# Substitutions in a nanobody designed against an FHA domain protein

The target was an FHA domain-containing protein from the TACK group, possibly a single domain of it: MEVPRREEIYEGIHVRAEEKRARLLGPNGLTIELELGVRAFGRRDFVGYVPEEDLDYISRRHFEIKGTKEGYFIRDLGSLNGTWVNGNRIGREFVKLVNGAVIDVAEVARLRFSYESEDLGVPEI

The starting design was a 118-residue nanobody: EVQLVESGGGLVQPGGSLRLSCAASGYISSIYRTGWYRQAPGKGREFVAAIFRRGRTRYADSVKGRFTISRDNSKNTVYLQMNSLRAEDTAVYYCAAYTWGAYITRYWGQGTQVTVSS

Predicted starting complex, target first:
């Protein structure tokens, strides 16, 4: 008999009291709640939050975030003007986001990644 | 919180050159973009050139190949080298800087006059 792994007995408990939720905080009140799964981000997500003249620097599909139970990961989608995480330009390979990571989108928008229980606010530098 | 001081304007003959300077002071660590705009009498202010924190540059079509924007980080100064000047380049040239923060903010300098006349 397979001893019920803790999962069967702990299904309600193993769902874990709270899944850590994360969000992106950006300029002018931009707030994006992140979910499990993969989501692409681009120009449209910044309309109304960055100057109109700067939106063209952001590709329509610019970067992608993957949410998993192990954390959140980001990659660039071949953007024209780049994506940086904590000052390091990233490519098409997923890299892990640590709490408080600063994401620079095309040098015209800056986002802070944070878990909601550890919200650090919009980066000011 | 950011102060910009332009210099280098003046009177020059067509075909001549000038170099404009924009010295930045104050809370400059948040500047992600610095650029030049110009305004001729009776016209709106128009974009000329920009340089981003990581060195990428952009130019208006009317100045490409004639103007060069550059930066000296040790002096917190951005330059506009203007070559092959034409009468239509006559304008007040303004430096502008854009800063990150809870809001994106644009700061202007006082302007420096460039006059191209024979």
């Amino acid at each position: 008999m397979e001893v019920p792994r803790r999962e069967e007995i702990y299904e309600g408990i193993h769902v874990r009291a709270e899944e850590k939720r994360a969000r992106l905080l950006g300029p002018n009140g931009l707030t994006i709640e992140l979910e499990l799964g993969v989501r692409a981000f681009g120009r449209r997500d910044f309309v109304g939050y960055v100057p109109e003249e700067d939106l063209d620097y952001i590709s329509r599909r610019h970067f992608e975030i993957k949410g998993t139970k192990e954390g959140y990961f980001i990659r660039d989608l071949g953007s024209l003007n780049g994506t940086w995480v904590n000052g390091n330009r990233i490519g098409r390979e997923f890299v892990k986001l640590v709490n408080g990571a600063v994401i620079d989108v095309a040098e015209v928008a800056r986002l802070r990644f944070s878990y909601e229980s550890e919200d650090l606010g919009v980066p000011e530098i | 919180e950011v102060q910009l001081v332009e210099s280098g304007g003046g009177l020059v003959q067509p075909g001549g050159s000038l170099r404009l300077s924009c010295a930045a002071s104050g809370y400059i660590s948040s500047i992600y973009r610095t650029g030049w705009y110009r305004q001729a009498p009776g016209k709106g202010r128009e974009f000329v050139a920009a340089i981003f924190r990581r060195g990428r540059t952009r130019y208006a079509d009317s100045v490409k190949g004639r103007f060069t924007i550059s930066r000296d980080n040790s002096k917190n100064t951005v330059y506009l080298q203007m070559n092959s000047l034409r009468a239509e380049d006559t304008a007040v040239y303004y430096c502008a800087a854009y800063t990150w923060g809870a809001y994106i903010t644009r700061y202007w300098g006082q302007g420096t006059q460039v006059t191209v006349s024979s």

The site included the target's helical Glu53, Asp54 and Tyr57, a stretch from Asp104 to Arg110, and nearby Pro27, Asn28, Asn81 and Trp84. Numbering runs sequentially along each chain, not by an antibody scheme. Nothing was measured in a laboratory: every structure and effect came from computational prediction. Each candidate was built on and compared with the current lead, initially the starting design.

## Lysine in place of Arg33

Lysine in place of Arg33, in CDR1, left predicted binding about unchanged, and it was not adopted. Both residues formed a salt bridge with target Asp54, suggesting that either positive side chain sufficed, although binder Tyr32 lost its hydrogen bond to that aspartate.

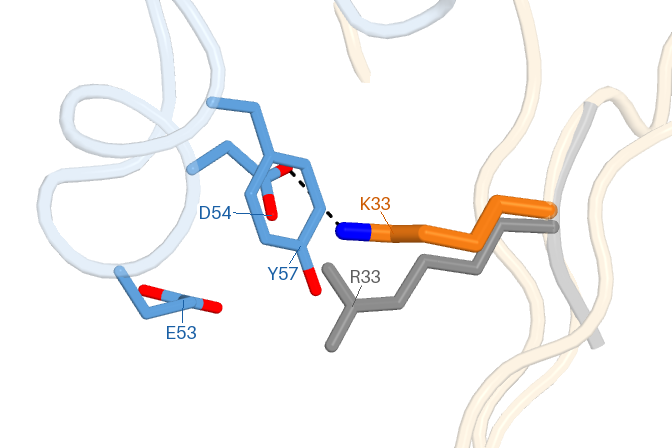
Lysine (orange) in place of Arg33 (gray), with target Glu53, Asp54 and Tyr57 (blue). Dashes in these pictures mark polar contacts in a single prediction; only those that persist from model to model count as bonds in the text.

## Glutamate, proline and tryptophan in place of Tyr32, Arg53 and Ala102

With these three substitutions, one per CDR, the modelled interface held level and the lead stayed. Glu32 traded contacts with target Asp54 and Val108 for a salt bridge to Arg110. Pro53 removed a positive charge near that arginine and touched target Glu107. Trp102 gave up a backbone hydrogen bond to target Asn28 but packed broadly, including against Arg110, Val122 and Ile125. Binder Arg56, Tyr103 and Ile104 also lost contacts, so gains and losses may have cancelled.

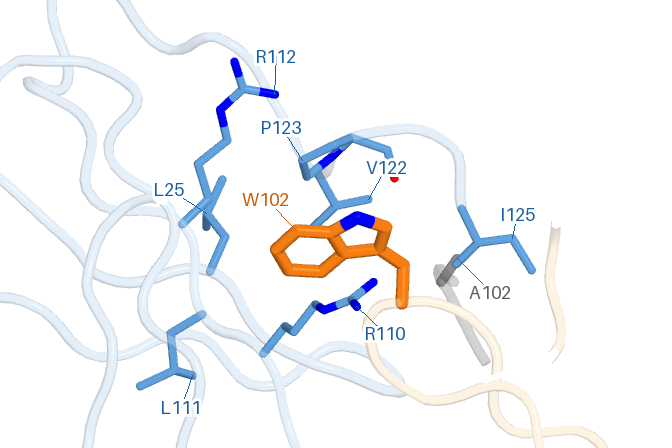
Tryptophan in place of Ala102, with target Arg110, Val122, Pro123 and Ile125.

## Phenylalanine in place of Arg56

Predicted binding was weaker with phenylalanine in place of Arg56, in CDR2. The arginine had formed a salt bridge with target Glu107 and hydrogen bonds to Asn81 and the Ala106 backbone. The ring lay against target Tyr57 and Asn81, but packing apparently could not replace those polar bonds.

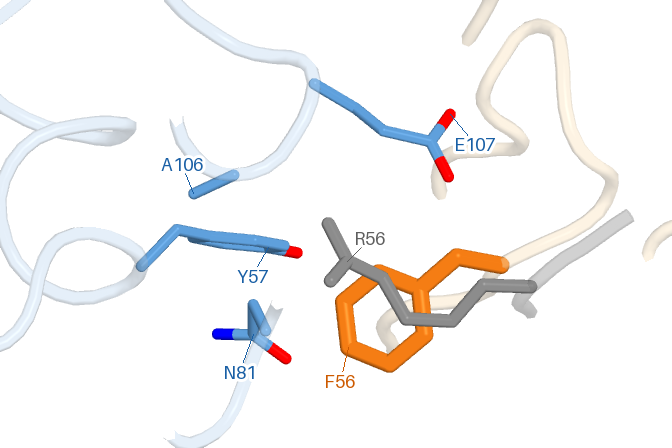
Phenylalanine in place of Arg56, with target Tyr57, Asn81, Ala106 and Glu107.

## Glutamine in place of Arg56

Glutamine in place of Arg56 made the design less likely to bind, by the model, and no reliable pose emerged. Glutamine can donate hydrogen bonds, but probably lacked the reach and charge to engage target Glu107.

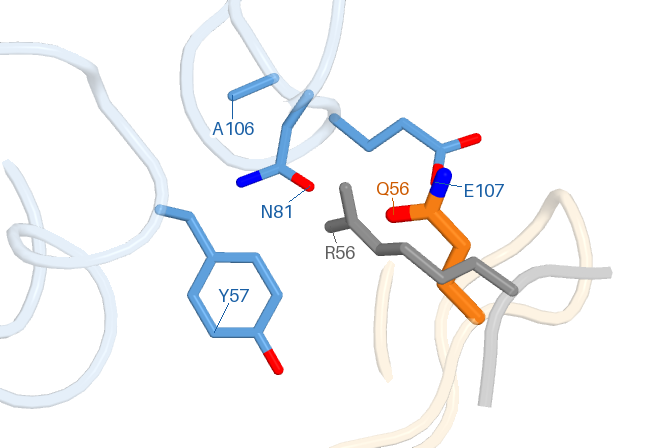
Glutamine in place of Arg56, with target Asn81, Ala106 and Glu107.

## Glutamate in place of Trp100

The modelled interface deteriorated with glutamate in place of Trp100, in CDR3, leaving the binder's position uncertain. The tryptophan had covered target residues Glu107 through Arg110. A carboxylate plausibly suited neither the nonpolar Val108 and Ala109 nor the acidic Glu107.

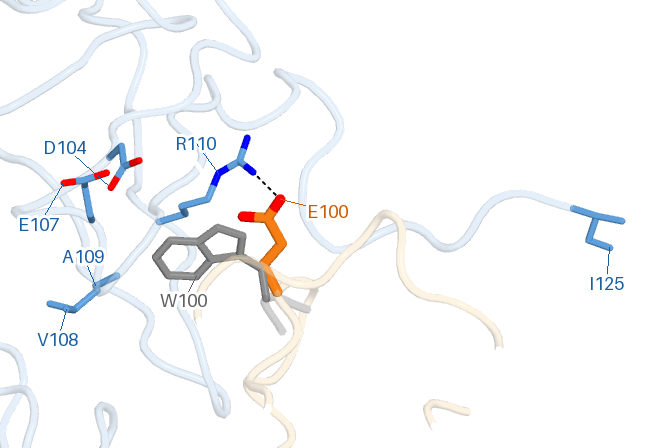
Glutamate in place of Trp100, with target Glu107, Val108, Ala109 and Arg110.

## Isoleucine in place of Gly101

Isoleucine in place of Gly101 reduced predicted binding and gave no dependable pose. The glycine had only grazed target Pro27 and residues 122 to 124, so lost contacts explained little. A branched side chain may have crowded or reshaped CDR3.

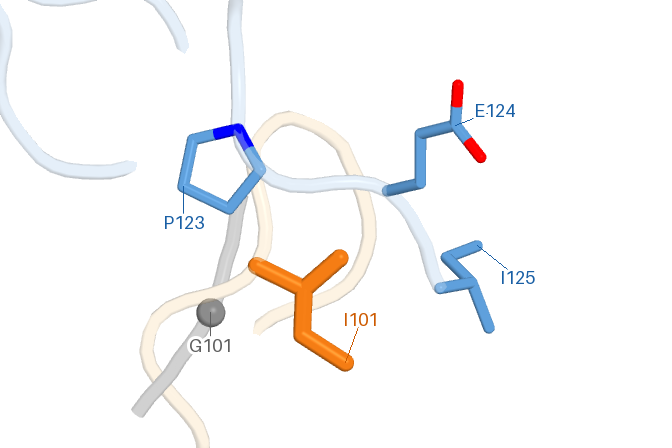
Isoleucine in place of Gly101, with target Pro123, Glu124 and Ile125.

## Glycine in place of Ala102

Glycine in place of Ala102 weakened predicted binding. The backbone hydrogen bond to target Asn28 disappeared, and no stable contact replaced it. The Trp102 candidate had lost that bond without an overall penalty, so glycine's flexibility or inability to pack may have mattered.

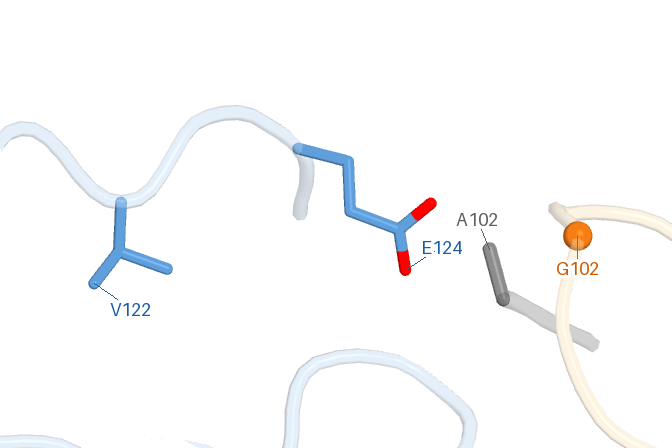
Glycine in place of Ala102, with target Val122 and Glu124.

## Alanine in place of Tyr98

Alanine in place of Tyr98, in CDR3, made little difference to predicted binding and was not kept. The hydrogen bond to target Glu53 was lost, but binder Tyr37 supplied another, perhaps compensating.

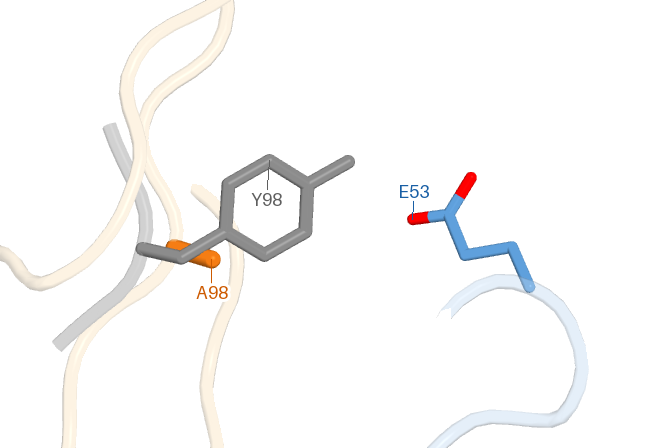
Alanine in place of Tyr98, with target Glu53.

## Tryptophan, serine and valine in place of Arg54, Trp100 and Gly101

Together these substitutions made predicted binding far weaker, with no trustworthy pose. Arg54, in CDR2, had rested against target Trp84 and formed salt bridges with Asp104 and Glu107. Its charge, the packing of Trp100 and the flexibility of Gly101 all went at once, so the cause could not be isolated.

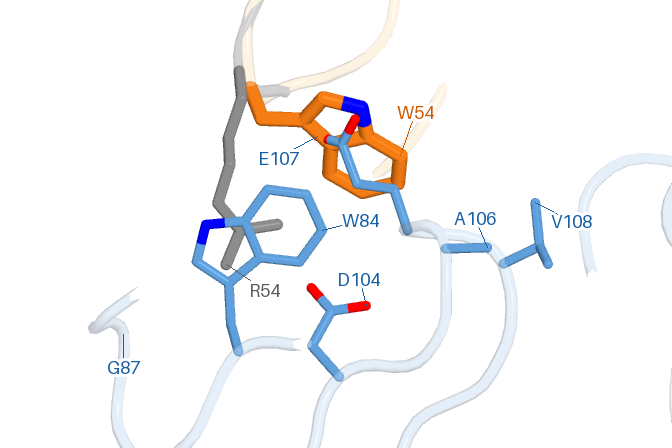
Tryptophan in place of Arg54, laid onto the earlier design's pose, with target Trp84, Asp104 and Glu107.

## Glycine, asparagine and lysine in place of Ser30, Phe52 and Arg54

The modelled interface deteriorated sharply under this combination, and the complex could not be placed confidently. Ser30 had merely brushed target Glu124, whereas Phe52 had packed against Tyr57, Glu107 and Val108. Asparagine offered less nonpolar surface, and lysine may not have spanned two carboxylates as Arg54 had; their separate effects remained unknown.

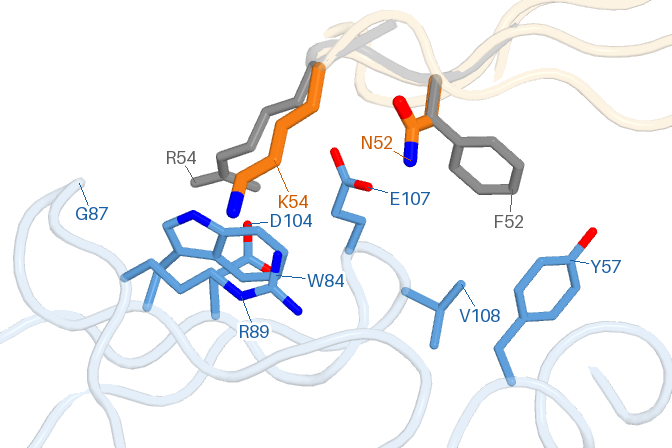
Asparagine and lysine in place of Phe52 and Arg54, laid onto the earlier design's pose, with target Tyr57, Trp84, Asp104 and Glu107.

## Tryptophan in place of Arg56

With tryptophan in place of Arg56, predicted binding was reduced. The indole touched target Asn81 and Glu107 but reproduced none of the arginine's polar bonds. Like phenylalanine and glutamine, it was uncharged, pointing to a need for positive charge here.

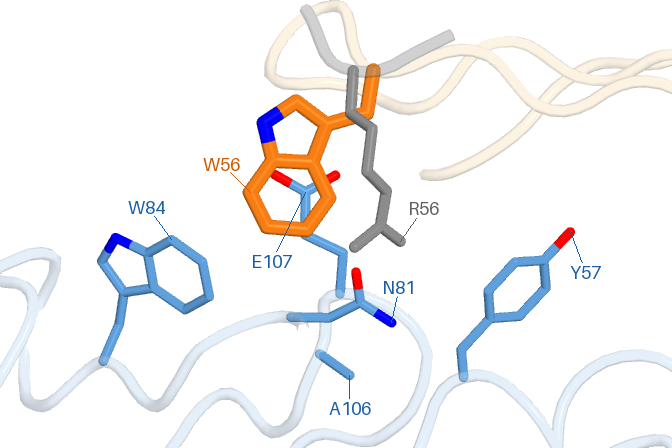
Tryptophan in place of Arg56, with target Asn81, Ala106 and Glu107.

## Proline, alanine and leucine in place of Arg33, Arg53 and Ile104

This candidate was much less likely to bind, by the model, and lacked a convincing pose. Proline could not keep the salt bridge to target Asp54 and may have distorted CDR1. Alanine removed a charge near target Arg110, while leucine reshaped a side chain that had met Pro27, Val50 and Pro51. No single substitution could be blamed.

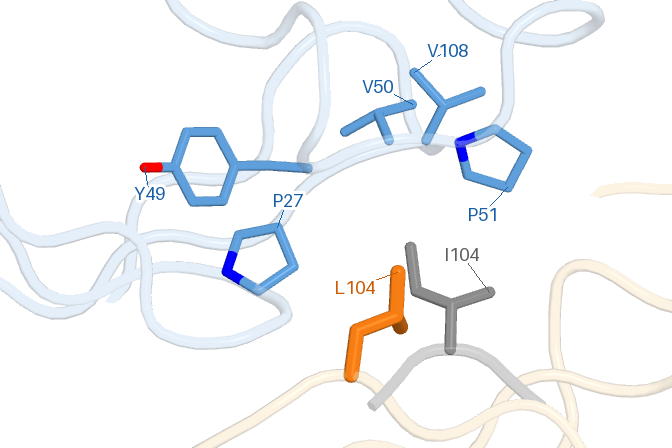
Leucine in place of Ile104, with target Pro27, Val50 and Pro51.

## Histidine in place of Phe52

Histidine in place of Phe52, in CDR2, gave weaker predicted binding and an unresolved pose. The smaller, more polar ring probably fitted less well against target Tyr57 and Val108.

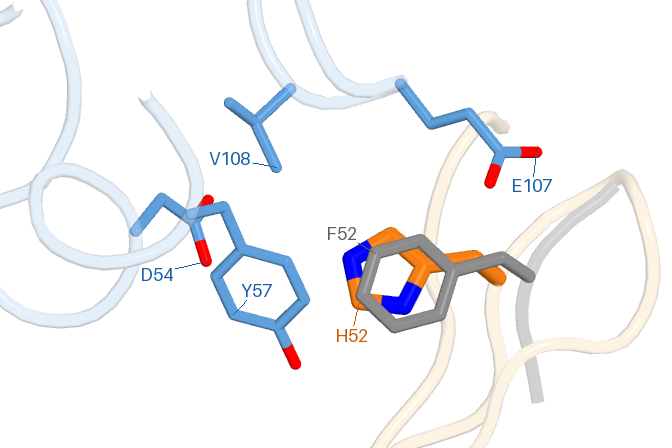
Histidine in place of Phe52, with target Tyr57, Glu107 and Val108.

## Alanine in place of Arg54

Predicted binding fell steeply with alanine in place of Arg54, and no credible pose remained. A methyl group could neither cover target Trp84 nor pair with Asp104 and Glu107. That this substitution alone cost so much suggested the arginine was an anchor.

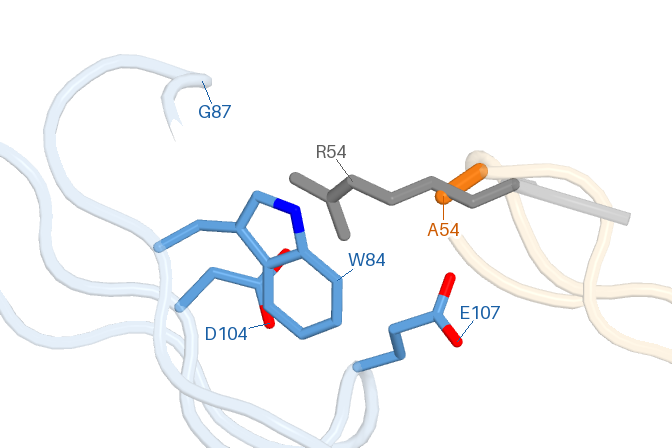
Alanine in place of Arg54, with target Trp84, Asp104 and Glu107.

## Glutamine in place of Arg53

Glutamine in place of Arg53, in CDR2, strengthened predicted binding, and this candidate became the current lead. The arginine had sat near target Arg110, whereas glutamine only skimmed Glu107. Relief of charge repulsion was the likely reason, perhaps masked by accompanying substitutions in the Pro53 and Ala53 candidates.

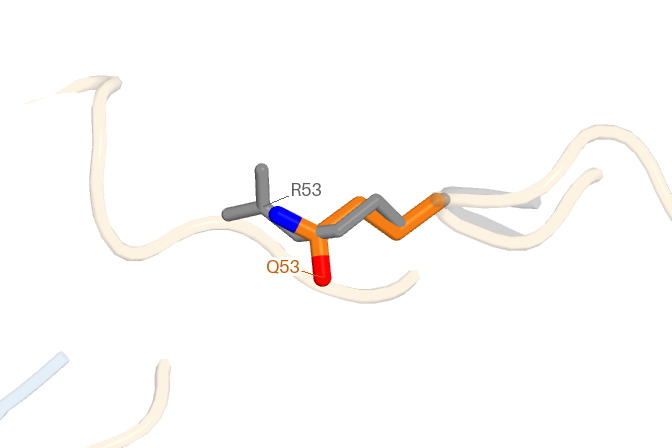
Glutamine in place of Arg53, with no target residue close enough to be drawn.

## Lysine, lysine and methionine in place of Arg33, Arg58 and Trp100

The modelled interface improved with these three substitutions, and all joined the current lead. Lys33 kept the salt bridge to target Asp54. Lys58, in CDR2, still packed against target Tyr57 but lost a hydrogen bond to Asn81. Met100 retained target Val108, Ala109 and Arg110 while releasing Glu107, and binder Gln53 gained a hydrogen bond to Arg110. Lys33 alone had been neutral earlier, but the gain could not be assigned to one substitution.

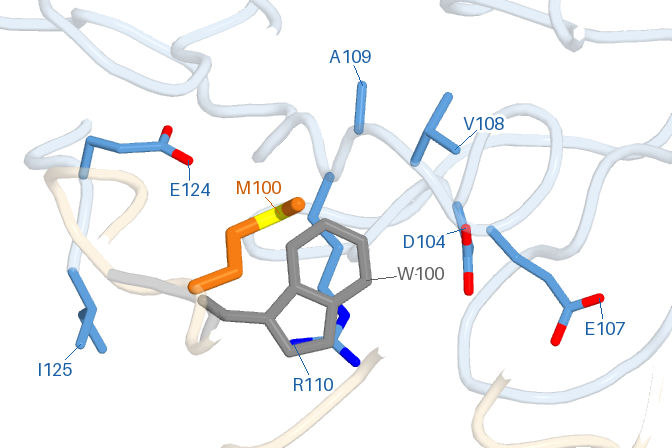
Methionine in place of Trp100, with target Glu107, Val108, Ala109 and Arg110.

## Histidine in place of Lys58

Predicted binding was stronger with histidine in place of Lys58, making this candidate the current lead. Lysine had only packed against target Tyr57; histidine both packed and hydrogen-bonded there, a plausible source of the gain. Binder Tyr32 also regained contact with target Val108, while Gln53 lost its bond to Arg110.

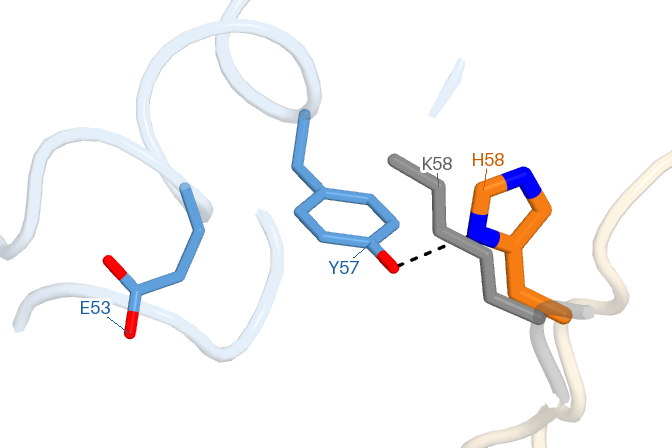
Histidine in place of Lys58, with target Glu53 and Tyr57.

## What the predictions favored

The best design carried Lys33, Gln53, His58 and Met100, with a confidently modelled interface and far stronger predicted binding than the start.

Its sequence was: EVQLVESGGGLVQPGGSLRLSCAASGYISSIYKTGWYRQAPGKGREFVAAIFQRGRTHYADSVKGRFTISRDNSKNTVYLQMNSLRAEDTAVYYCAAYTMGAYITRYWGQGTQVTVSS

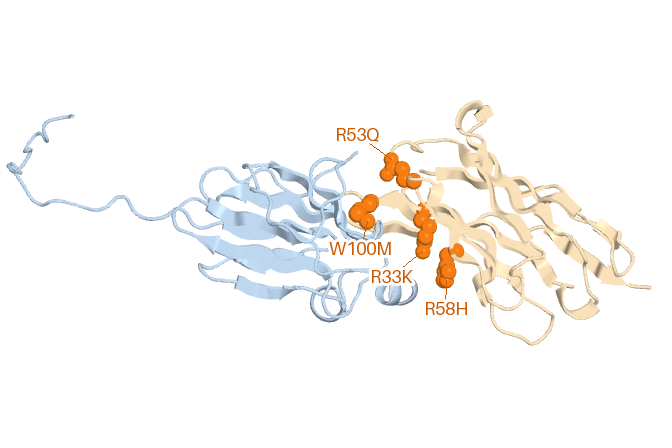
The final complex, with the target pale blue, the binder pale orange and side chains differing from the start as orange spheres.

The predictions favored positive charge directed at the target's acidic residues: binder Arg54 at Asp104 and Glu107, Arg56 at Glu107, and lysine or arginine at position 33 facing Asp54. Beside target Arg110, they preferred neutral glutamine to arginine at binder position 53.

Around those salt bridges, they favored phenylalanine at binder position 52 against target Tyr57 and Val108, a histidine at 58 able to pack and hydrogen-bond with Tyr57, and a sizeable hydrophobic residue at 100 over Val108 and Ala109. Binder Tyr98 appeared dispensable. The substitutions to avoid, by the model, were uncharged residues at binder positions 54 and 56, a more polar side chain at 52, an acid at 100, branched bulk at 101 and glycine at 102.